The target is the ABM domain-containing protein from Pseudonocardia, and the binder is a nanobody.

Target sequence: MTTARKPDHSGKLVIAGPVHIDPRQRRAFVDAHKDLITAARAFRGCLDIAVTPDLVDPARVYLFELWESDERLQAWRAMAPVPVDVPPVVRDEVQLHRISASGSPF
Starting binder sequence: QVQLQESGGGLVQAGGSLRLSCTVSGRILDGDVGGWFRQAAGKGREFVAAMKAKRGKTYHTDSVKGRFTISKDSAKNTMYLQMNSLKPEDTAVYYCAHTAYPYYYFLRSSYDNWGQGTQVTVSS

Co-folded model of the target and the binder:
């Protein structure tokens, strides 16, 4: 009688991962993203965006973007403001992930 | 698809100059970004310079500002890196790259297409 709940199949995308910066320049790196984050959060199809310093490793910043679809991400790429005066990145482990399903975590 | 080929690497004495070329083929959109990265032995690939395809806005990492200049010749579909006042620490394999992801121009992970690399060696 009860139908099993199927996971949602999604065209959503995650762009996520850490970058590493000289710890003395980490705040400047994060601050350089203010205009980008502000514009992205107002853009239809951006579901979330963050550029977040790591609590434990002072060199580490985590980048996160969640997009409704490839089409919305491509439209955003055409107009996104570009961060300026960005400190050098020592290591970059950011990846794109295509979401196969979304649902309640618990 | 976008295809890239570097040329112009070689051996040069400290204080000298080289111009690297990157021939670009395939469809290039106005918002796309071309870039140069380099990889010294035993190190990761690091950002050197980038420019937007349409408006010519350029970005350079601090260690090369005033010495390296990225440019393009749209008629030849070629991007250049003019390297002046070369130092031994500039020794690396230099890669050109392309992306439609313009705001993270400084991240190697933003770039979808890469050349095979050209060696630059700066002797004292």
């Amino acid at each position: 009688m009860t139908t099993a709940r199927k996971p949602d199949h999604s065209g959503k995308l995650v762009i996520a991962g850490p970058v590493h910066i000289d710890p003395r320049q980490r705040r400047a790196f994060v601050d350089a993203h203010k205009d980008l984050i502000t514009a992205a959060r107002a853009f239809r199809g951006c579901l979330d965006i963050a550029v977040t310093p790591d609590l434990v490793d002072p060199a580490r910043v985590y980048l996160f973007e969640l997009w409704e679809s490839d089409e919305r991400l491509q439209a955003w790429r055409a107009m996104a403001p570009v961060p300026v005066d960005v400190p050098p990145v020592v290591r970059d482990e950011v990846q794109l992930h295509r979401i196969s399903a979304s649902g309640s975590p618990f | 698809q976008v295809q890239l080929q570097e040329s112009g690497g070689g051996l040069v004495q400290a204080g000298g100059s080289l111009r690297l070329s990157c021939t670009v083929s395939g469809r290039i959109l106005d918002g796309d970004v071309g870039g140069w990265f380099r990889q010294a032995a035993g190190k990761g690939r690091e950002f050197v310079a980038a420019m937007k395809a349409k408006r010519g806005k350029t970005y350079h990492t601090d260690s090369v500002k005033g010495r390296f200049t990225i440019s393009k010749d749209s008629a030849k579909n070629t991007m250049y890196l003019q390297m002046n006042s070369l130092k031994p620490e500039d020794t690396a394999v230099y890669y050109c790259a392309h992306t439609a992801y313009p705001y993270y121009y400084f991240l190697r992970s933003s770039y979808d297409n890469w050349g095979q690399g050209t060696q630059v060696t700066v002797s004292s």

Every structure and every binding outcome described here was computed; nothing was measured in a laboratory.

The starting design served as the first template, with residues numbered sequentially along each chain. With Y101->L, Y105->D and F106->I, all in CDR3, the binder was predicted to rank far below the template. Y101 had rested on the target's I15 and R77, Y105 had touched V82 and hydrogen-bonded to the backbone of P83, and F106 had sat among F29, V86 and V89. None of the replacements could be placed with confidence. One possible reason is the negative charge that D105 brought to a spot beside greasy V82, but three mutations arrived together and none can be singled out. The template stayed as it was.

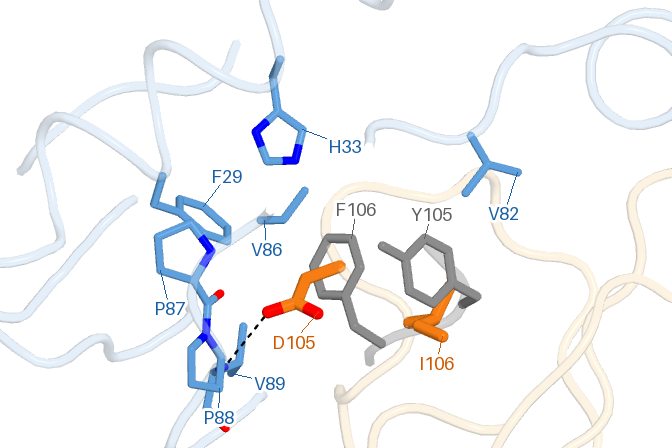
Y105->D and F106->I near the target's F29, V82, V86 and V89, with the old side chains in gray, the new ones in orange and the target in blue. Each close-up shows one of several predicted models, with close polar atoms joined by dashes; the description keeps to bonds found in a majority of the models.

When Y59->L in CDR2 was put into the binder with A100->V and S109->V in CDR3, predicted affinity for the target fell sharply. Y59 had leaned on the target's V82, and A100 had made only slight contact with R77. S109 had hydrogen-bonded to D92 through both its backbone and its side chain, and had also touched V94. The model gave no reliable placement for the new residues. Valine cannot replace serine's side-chain hydrogen bond, which may have contributed, though the three changes were not separated. The template was kept.

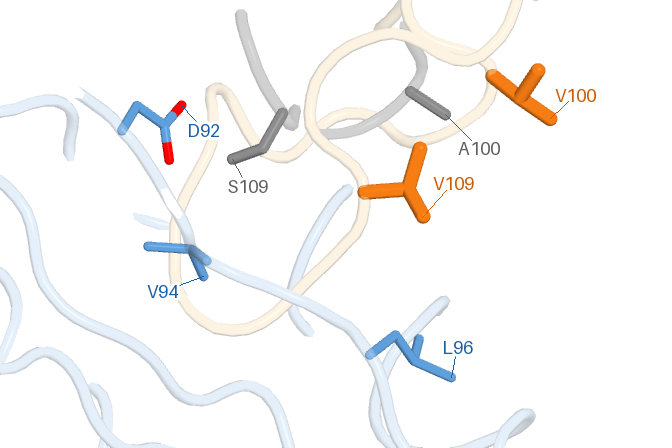
S109->V and A100->V laid onto the earlier design's pose, near the target's D92, V94 and L96.

The predicted grip of the L107->F variant on the target loosened badly. L107, in CDR3, had nestled against the target's V19, V89 and D92, and the model could not settle on a position for its replacement. Both side chains are greasy, so the larger aromatic ring was probably too big for a space that leucine filled well. This mutation was tested alone, so the loss belongs to it. L107 remained in the template.

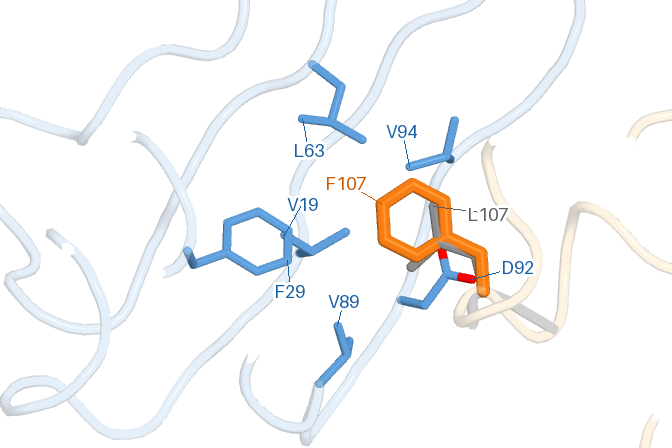
L107->F near the target's V19, V89 and D92.

Applied to the template, R108->P was predicted to favor binding. In CDR3, R108 had offered only a backbone hydrogen bond to the target's D92. P108 gave that up and rested directly against D92 instead. The contacts only partly explain a gain that came with a lost hydrogen bond; perhaps the compact, uncharged proline simply fitted better there than the long arginine. P108 was carried forward in a new template.

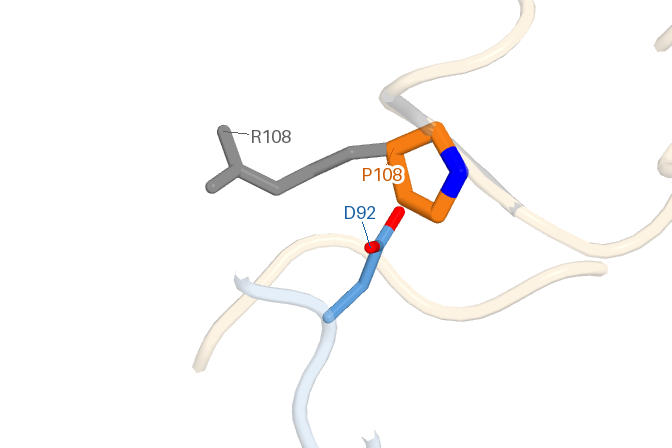
R108->P beside the target's D92.

With L107->H and S109->R, the binder was predicted to rank far below the new template. The whole binder shifted to a different pose. H107 now lay against the target's V82, far from the former partners of L107, while R109 came only loosely near V82 and lost the hydrogen bonds S109 had made to D92. Polar histidine was probably a poor stand-in for leucine between V19 and V89, but the pair cannot be untangled. Neither mutation was kept.

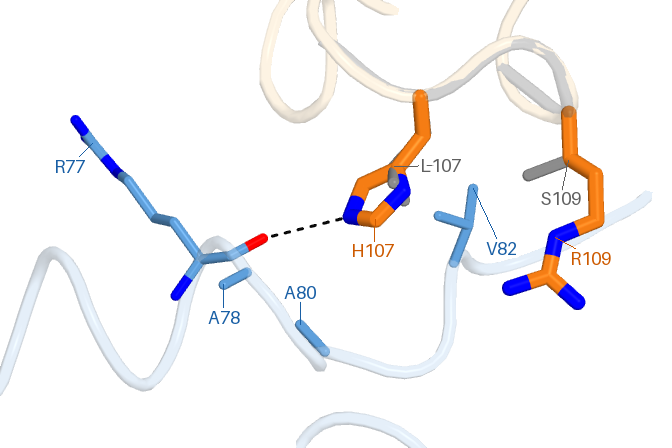
L107->H and S109->R, with the old binder laid onto the new pose, near the target's R77, A78, A80 and V82.

When Y59->D, Y103->R and L107->G were put into the binder, predicted affinity for the target fell sharply. In CDR3, Y103 had been a busy residue, packed against the target's L36, E65, W76, A80 and V82 and hydrogen-bonded to E65 and W76. Y59 had covered V82, and L107 had held its place by V19, V89 and D92. No trustworthy arrangement emerged for the replacements. Glycine has no side chain with which to replace leucine's contacts, a likely part of the loss, but the shares of the three are unknown. The template did not change.

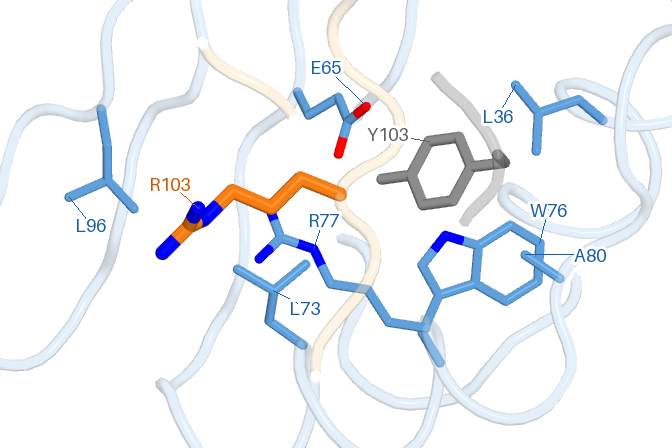
Y103->R laid onto the earlier design's pose, near the target's L36, E65, W76 and R77.

The predicted grip of the variant carrying Y103->W and L107->K loosened badly. Tryptophan kept an aromatic ring where Y103 had met L36, E65, W76, A80 and V82, while lysine took over from L107 beside V19, V89 and D92. Neither could be positioned confidently. Lysine's charge might have been expected to suit D92, but it probably sat poorly beside the two valines. Because tryptophan's added bulk came in the same round, the blame stays shared, and both mutations were dropped.

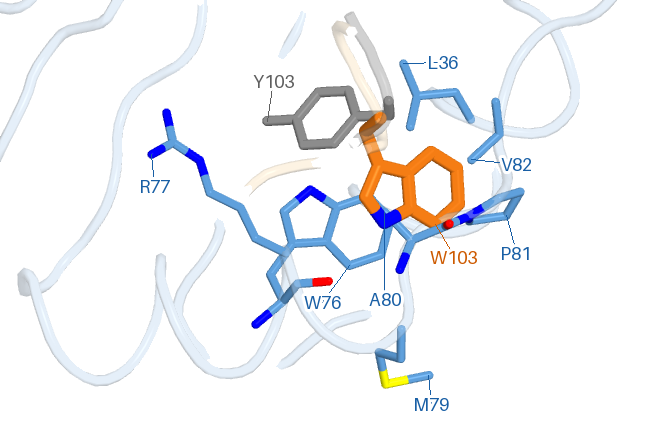
Y103->W laid onto the earlier design's pose, near the target's L36, W76, R77, A80 and V82.

Applied to the template, K52->R in CDR2 and Y103->F in CDR3 were predicted to disfavor binding, though less severely than the other losses so far. R52, like K52, made only glancing contact, now with the target's A80 as well as V82. F103 still packed against L36, E65, W76 and A80, but lost V82 and both hydrogen bonds. Nearby, Y104 exchanged L36 for E65. A ring without its hydroxyl, still pressed against charged E65, may explain part of the cost. The template kept K52 and Y103.

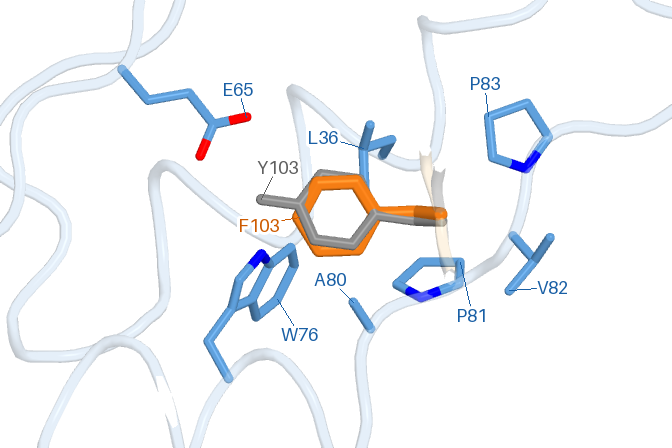
Y103->F near the target's L36, E65, W76, A80 and V82.

With Y103->E, P108->N and S109->Y, the binder was predicted to rank far below the template. The changes touched three working positions: Y103 on its patch around L36, E65 and W76, P108 against D92, and S109 with its hydrogen bonds to D92. The model lost confidence in all three. E103 would have brought a negative charge towards the target's own E65, a plausible source of repulsion, though the other two mutations may have done as much harm. The template was unchanged.

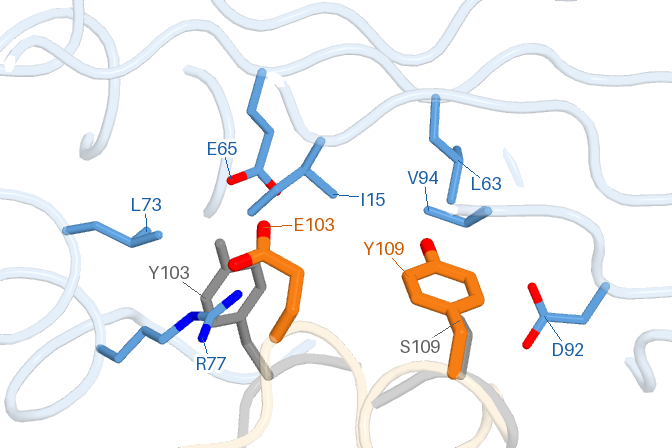
Y103->E and S109->Y laid onto the earlier design's pose, near the target's E65, R77, D92 and V94.

When Y101->F and Y105->D were put into the binder, predicted affinity for the target fell sharply. In this template Y101 packed only on the target's R77, while Y105 touched V82 and hydrogen-bonded to the backbone of P83. Neither new residue had a dependable position. Y101->F removed only a hydroxyl that had made no recorded hydrogen bond, so suspicion leans towards the charge of D105 beside V82. That remains an inference, since Y105->D was again tested in company. Both tyrosines stayed.

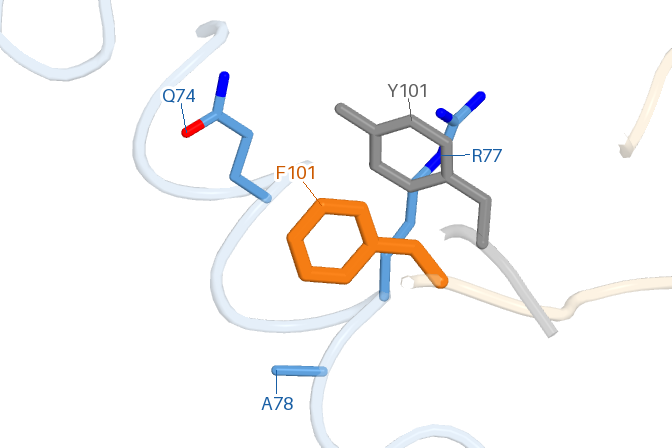
Y101->F near the target's Q74, R77 and A78.

The predicted grip of the variant carrying L29->F in CDR1, with A100->E and F106->Y in CDR3, tightened. Neither binder position 29 nor position 100 had a steady target contact before or after. Y106 still packed on the target's F29 and V86, traded V89 for P83, and gained a hydrogen bond to H33. Around it, Y101 reached A78 and Y104 reached E65, while Y103 let go of V82. Tyrosine keeps the aromatic ring and adds a polar group, which may suit a site where greasy residues lie beside H33. Still, the gain belongs to the trio, and all three mutations entered the template.

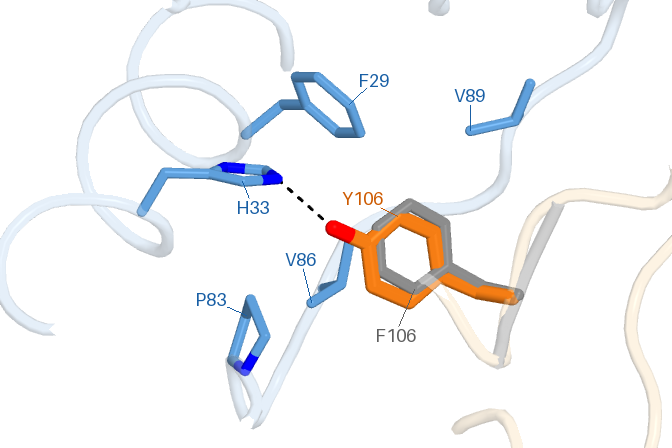
F106->Y near the target's F29, H33, P83, V86 and V89.

Applied to the template, Y104->H was predicted to disfavor binding strongly. Y104, in CDR3, had packed on the target's L36, L63 and E65 and hydrogen-bonded to E65. H104 kept the hydrogen bond but lost all the packing. Histidine's smaller, more polar ring probably could not cover the leucines as tyrosine had. As a lone change, this showed that the hydrogen bond was not enough by itself. Y104 was retained.

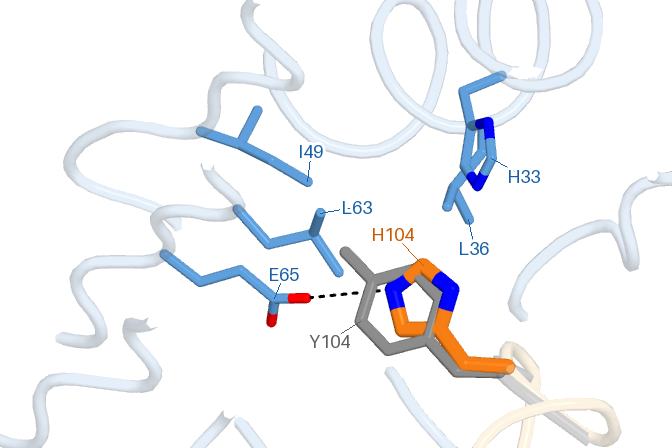
Y104->H near the target's H33, L36, L63 and E65.

With Y101->N and Y103->V, the binder was predicted to rank above the template. N101 still packed on the target's R77 but released A78. V103 held L36, R77 and A80, yet gave up E65, W76 and both hydrogen bonds. Elsewhere Y59 gained V84 and S109 lost V94. On contacts alone, this improvement is hard to explain. Perhaps a small greasy side chain suits L36 and A80 without placing a large ring beside E65. The two mutations were not separated, and both were carried forward.

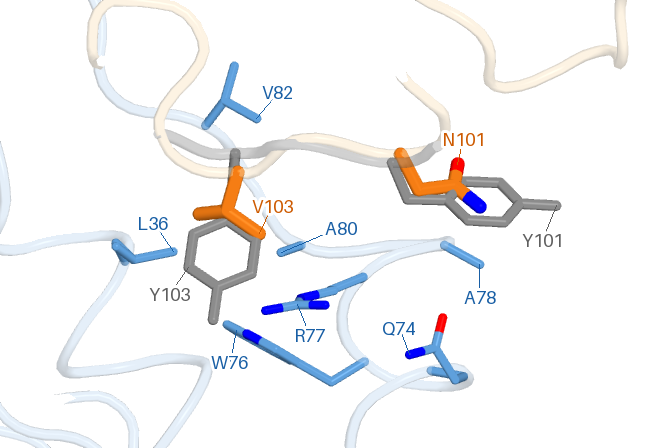
Y101->N and Y103->V near the target's L36, W76, R77, A78 and A80.

When L107->T was put into the binder, predicted affinity for the target fell, though not drastically. L107 had packed on the target's V19, V89 and D92; T107 only grazed V89 and D92 and missed V19. Threonine is smaller and more polar, so it probably filled this greasy spot less well. With nothing else altered, the loss can be assigned to this position. Leucine stayed in the template.

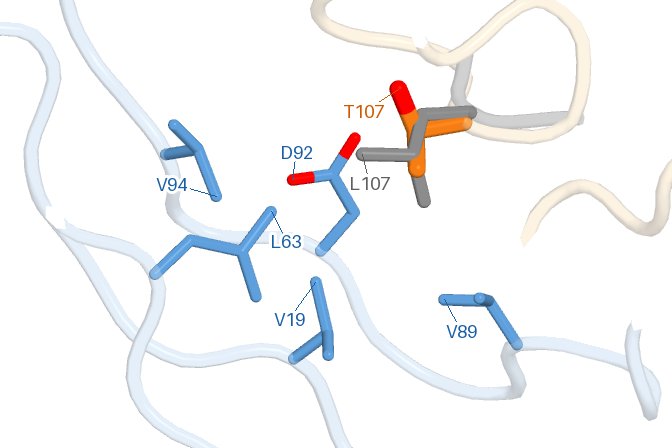
L107->T near the target's V19, V89 and D92.

The predicted grip of the variant carrying L107->K and P108->R loosened badly. L107 had been lodged by V19, V89 and D92, and P108 had lain against D92; neither replacement could be located with confidence. Two positive charges near D92 might look attractive, but a charged chain was probably a poor substitute for leucine beside the valines. R108 also restored the starting residue at that position, so the loss cannot be pinned on lysine alone. The template kept L107 and P108.

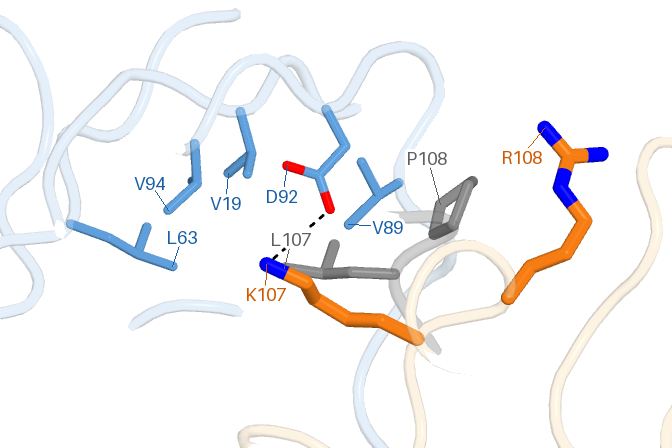
L107->K and P108->R near the target's V19, V89, D92 and V94.

Applied to the template, Y104->E and Y106->R were predicted to disfavor binding strongly. Y104 had packed on the target's H33, L36, L63 and E65 with a hydrogen bond to E65, and Y106 had packed on F29, P83 and V86 with a hydrogen bond to H33. The model offered no convincing position for either replacement. E104 would have set one negative charge near another at E65, a likely problem, but the loss of Y106 was not tested separately. Both tyrosines were retained.

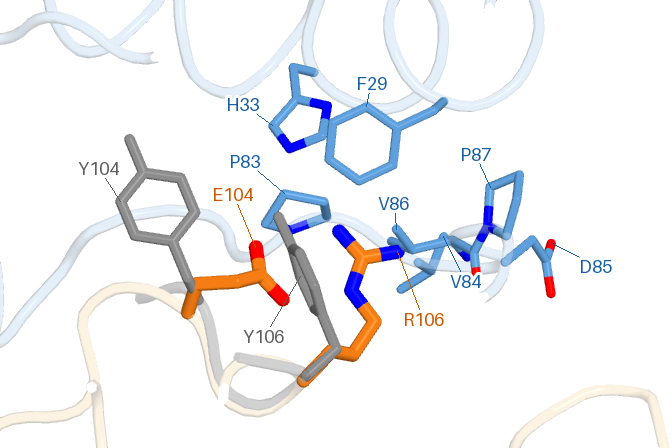
Y106->R and Y104->E laid onto the earlier design's pose, near the target's F29, H33, P83 and V86.

With L107->R, the binder was predicted to rank far below the template. R107 found contacts on the target's L63, D92 and V94, but abandoned V19 and V89. Y106 picked up V89, while Y59 lost V84 and Y104 lost L63. The binder's D62 also moved away from the target's like-charged D85, which should have helped, yet the outcome was still poor. The likeliest reason is that a long charged chain could not replace leucine's greasy contact, even with D92 in reach. L107 stayed.

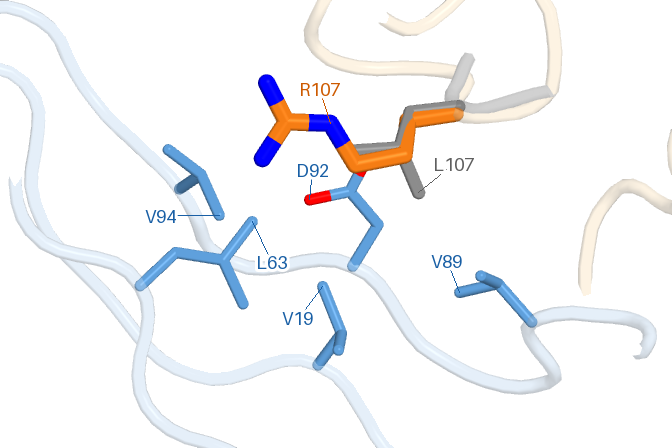
L107->R near the target's V19, L63, V89, D92 and V94.

When Y106->G and S109->A were put into the binder, predicted affinity for the target fell sharply. Y106 had joined F29, P83 and V86 and hydrogen-bonded to H33; S109 had held D92 through its backbone and side chain. Neither new residue was placed reliably. Glycine brings no side chain and alanine no hydroxyl, so both changes stripped away contacts, and their separate costs are unknown. The template was left alone.

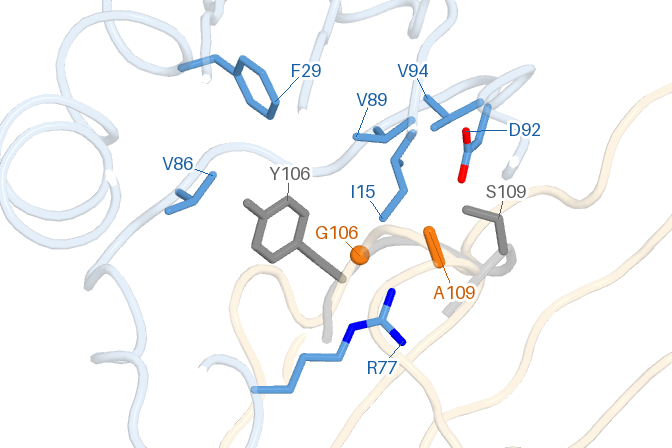
Y106->G and S109->A near the target's F29, V86, V89, D92 and V94.

The predicted grip of the Y104->V variant on the target loosened badly. Y104 had packed on H33, L36, L63 and E65 and hydrogen-bonded to E65, whereas V104 had no well-defined position. Valine is greasy but small, and has neither an aromatic ring nor a hydroxyl, so it probably could not do both of tyrosine's jobs. This was a single change, so the loss was its own. Y104 remained.

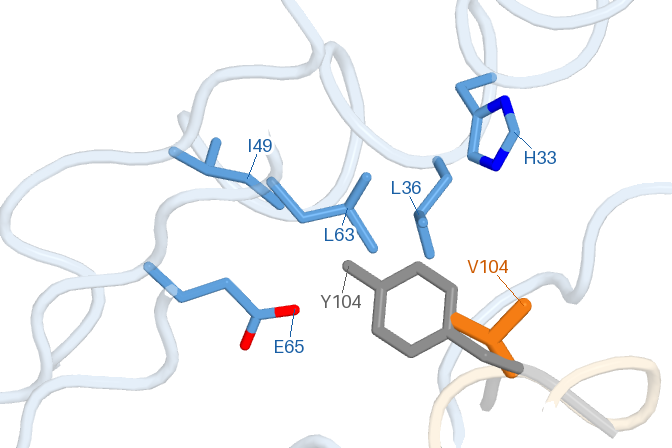
Y104->V laid onto the earlier design's pose, near the target's H33, L36, L63 and E65.

The best design was therefore the template formed by Y101->N and Y103->V, which also carried R108->P, L29->F, A100->E and F106->Y. It was predicted to rank far above the starting design.

Final binder sequence: QVQLQESGGGLVQAGGSLRLSCTVSGRIFDGDVGGWFRQAAGKGREFVAAMKAKRGKTYHTDSVKGRFTISKDSAKNTMYLQMNSLKPEDTAVYYCAHTENPVYYYLPSSYDNWGQGTQVTVSS

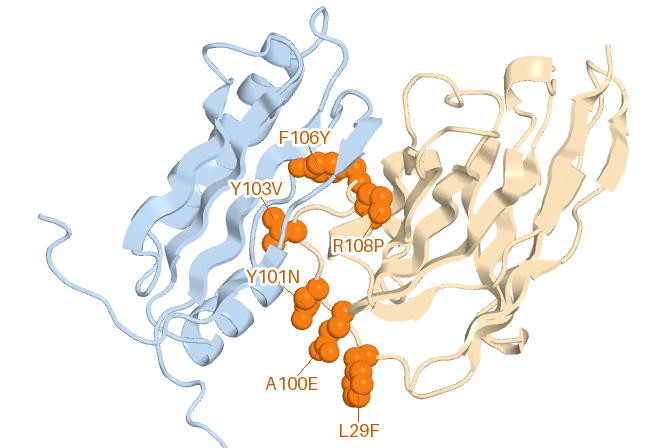
The whole final complex, with the target in pale blue, the binder in pale orange and the side chains that differ from the start as orange spheres.

For this target, the predictions favor a CDR3 that combines greasy, aromatic and selected polar contacts. Position 107 wants leucine against V19, V89 and D92: phenylalanine, threonine and arginine each lost ground alone, and histidine, glycine and lysine did so in company. Position 104 wants tyrosine, which both covers L36 and L63 and hydrogen-bonds to E65; histidine and valine each failed alone. Tyrosine also looks favorable at 106, among F29, P83, V86 and H33, although it arrived with two other mutations.

Position 108 favors proline beside D92, the clearest single gain. At 103, valine against L36, R77 and A80 was accepted only together with N101, so its own merit is uncertain. Y105, beside V82 and P83, and S109, hydrogen-bonded to D92, are best kept, though their replacements were never tested alone. Y59 adds cover over V82 and V84.

The predictions advise against charged side chains at 107, even with D92 nearby, and counsel caution about negative charge near E65 or beside V82. The binder's K65 forms a modelled salt bridge with D85, so it too is worth preserving.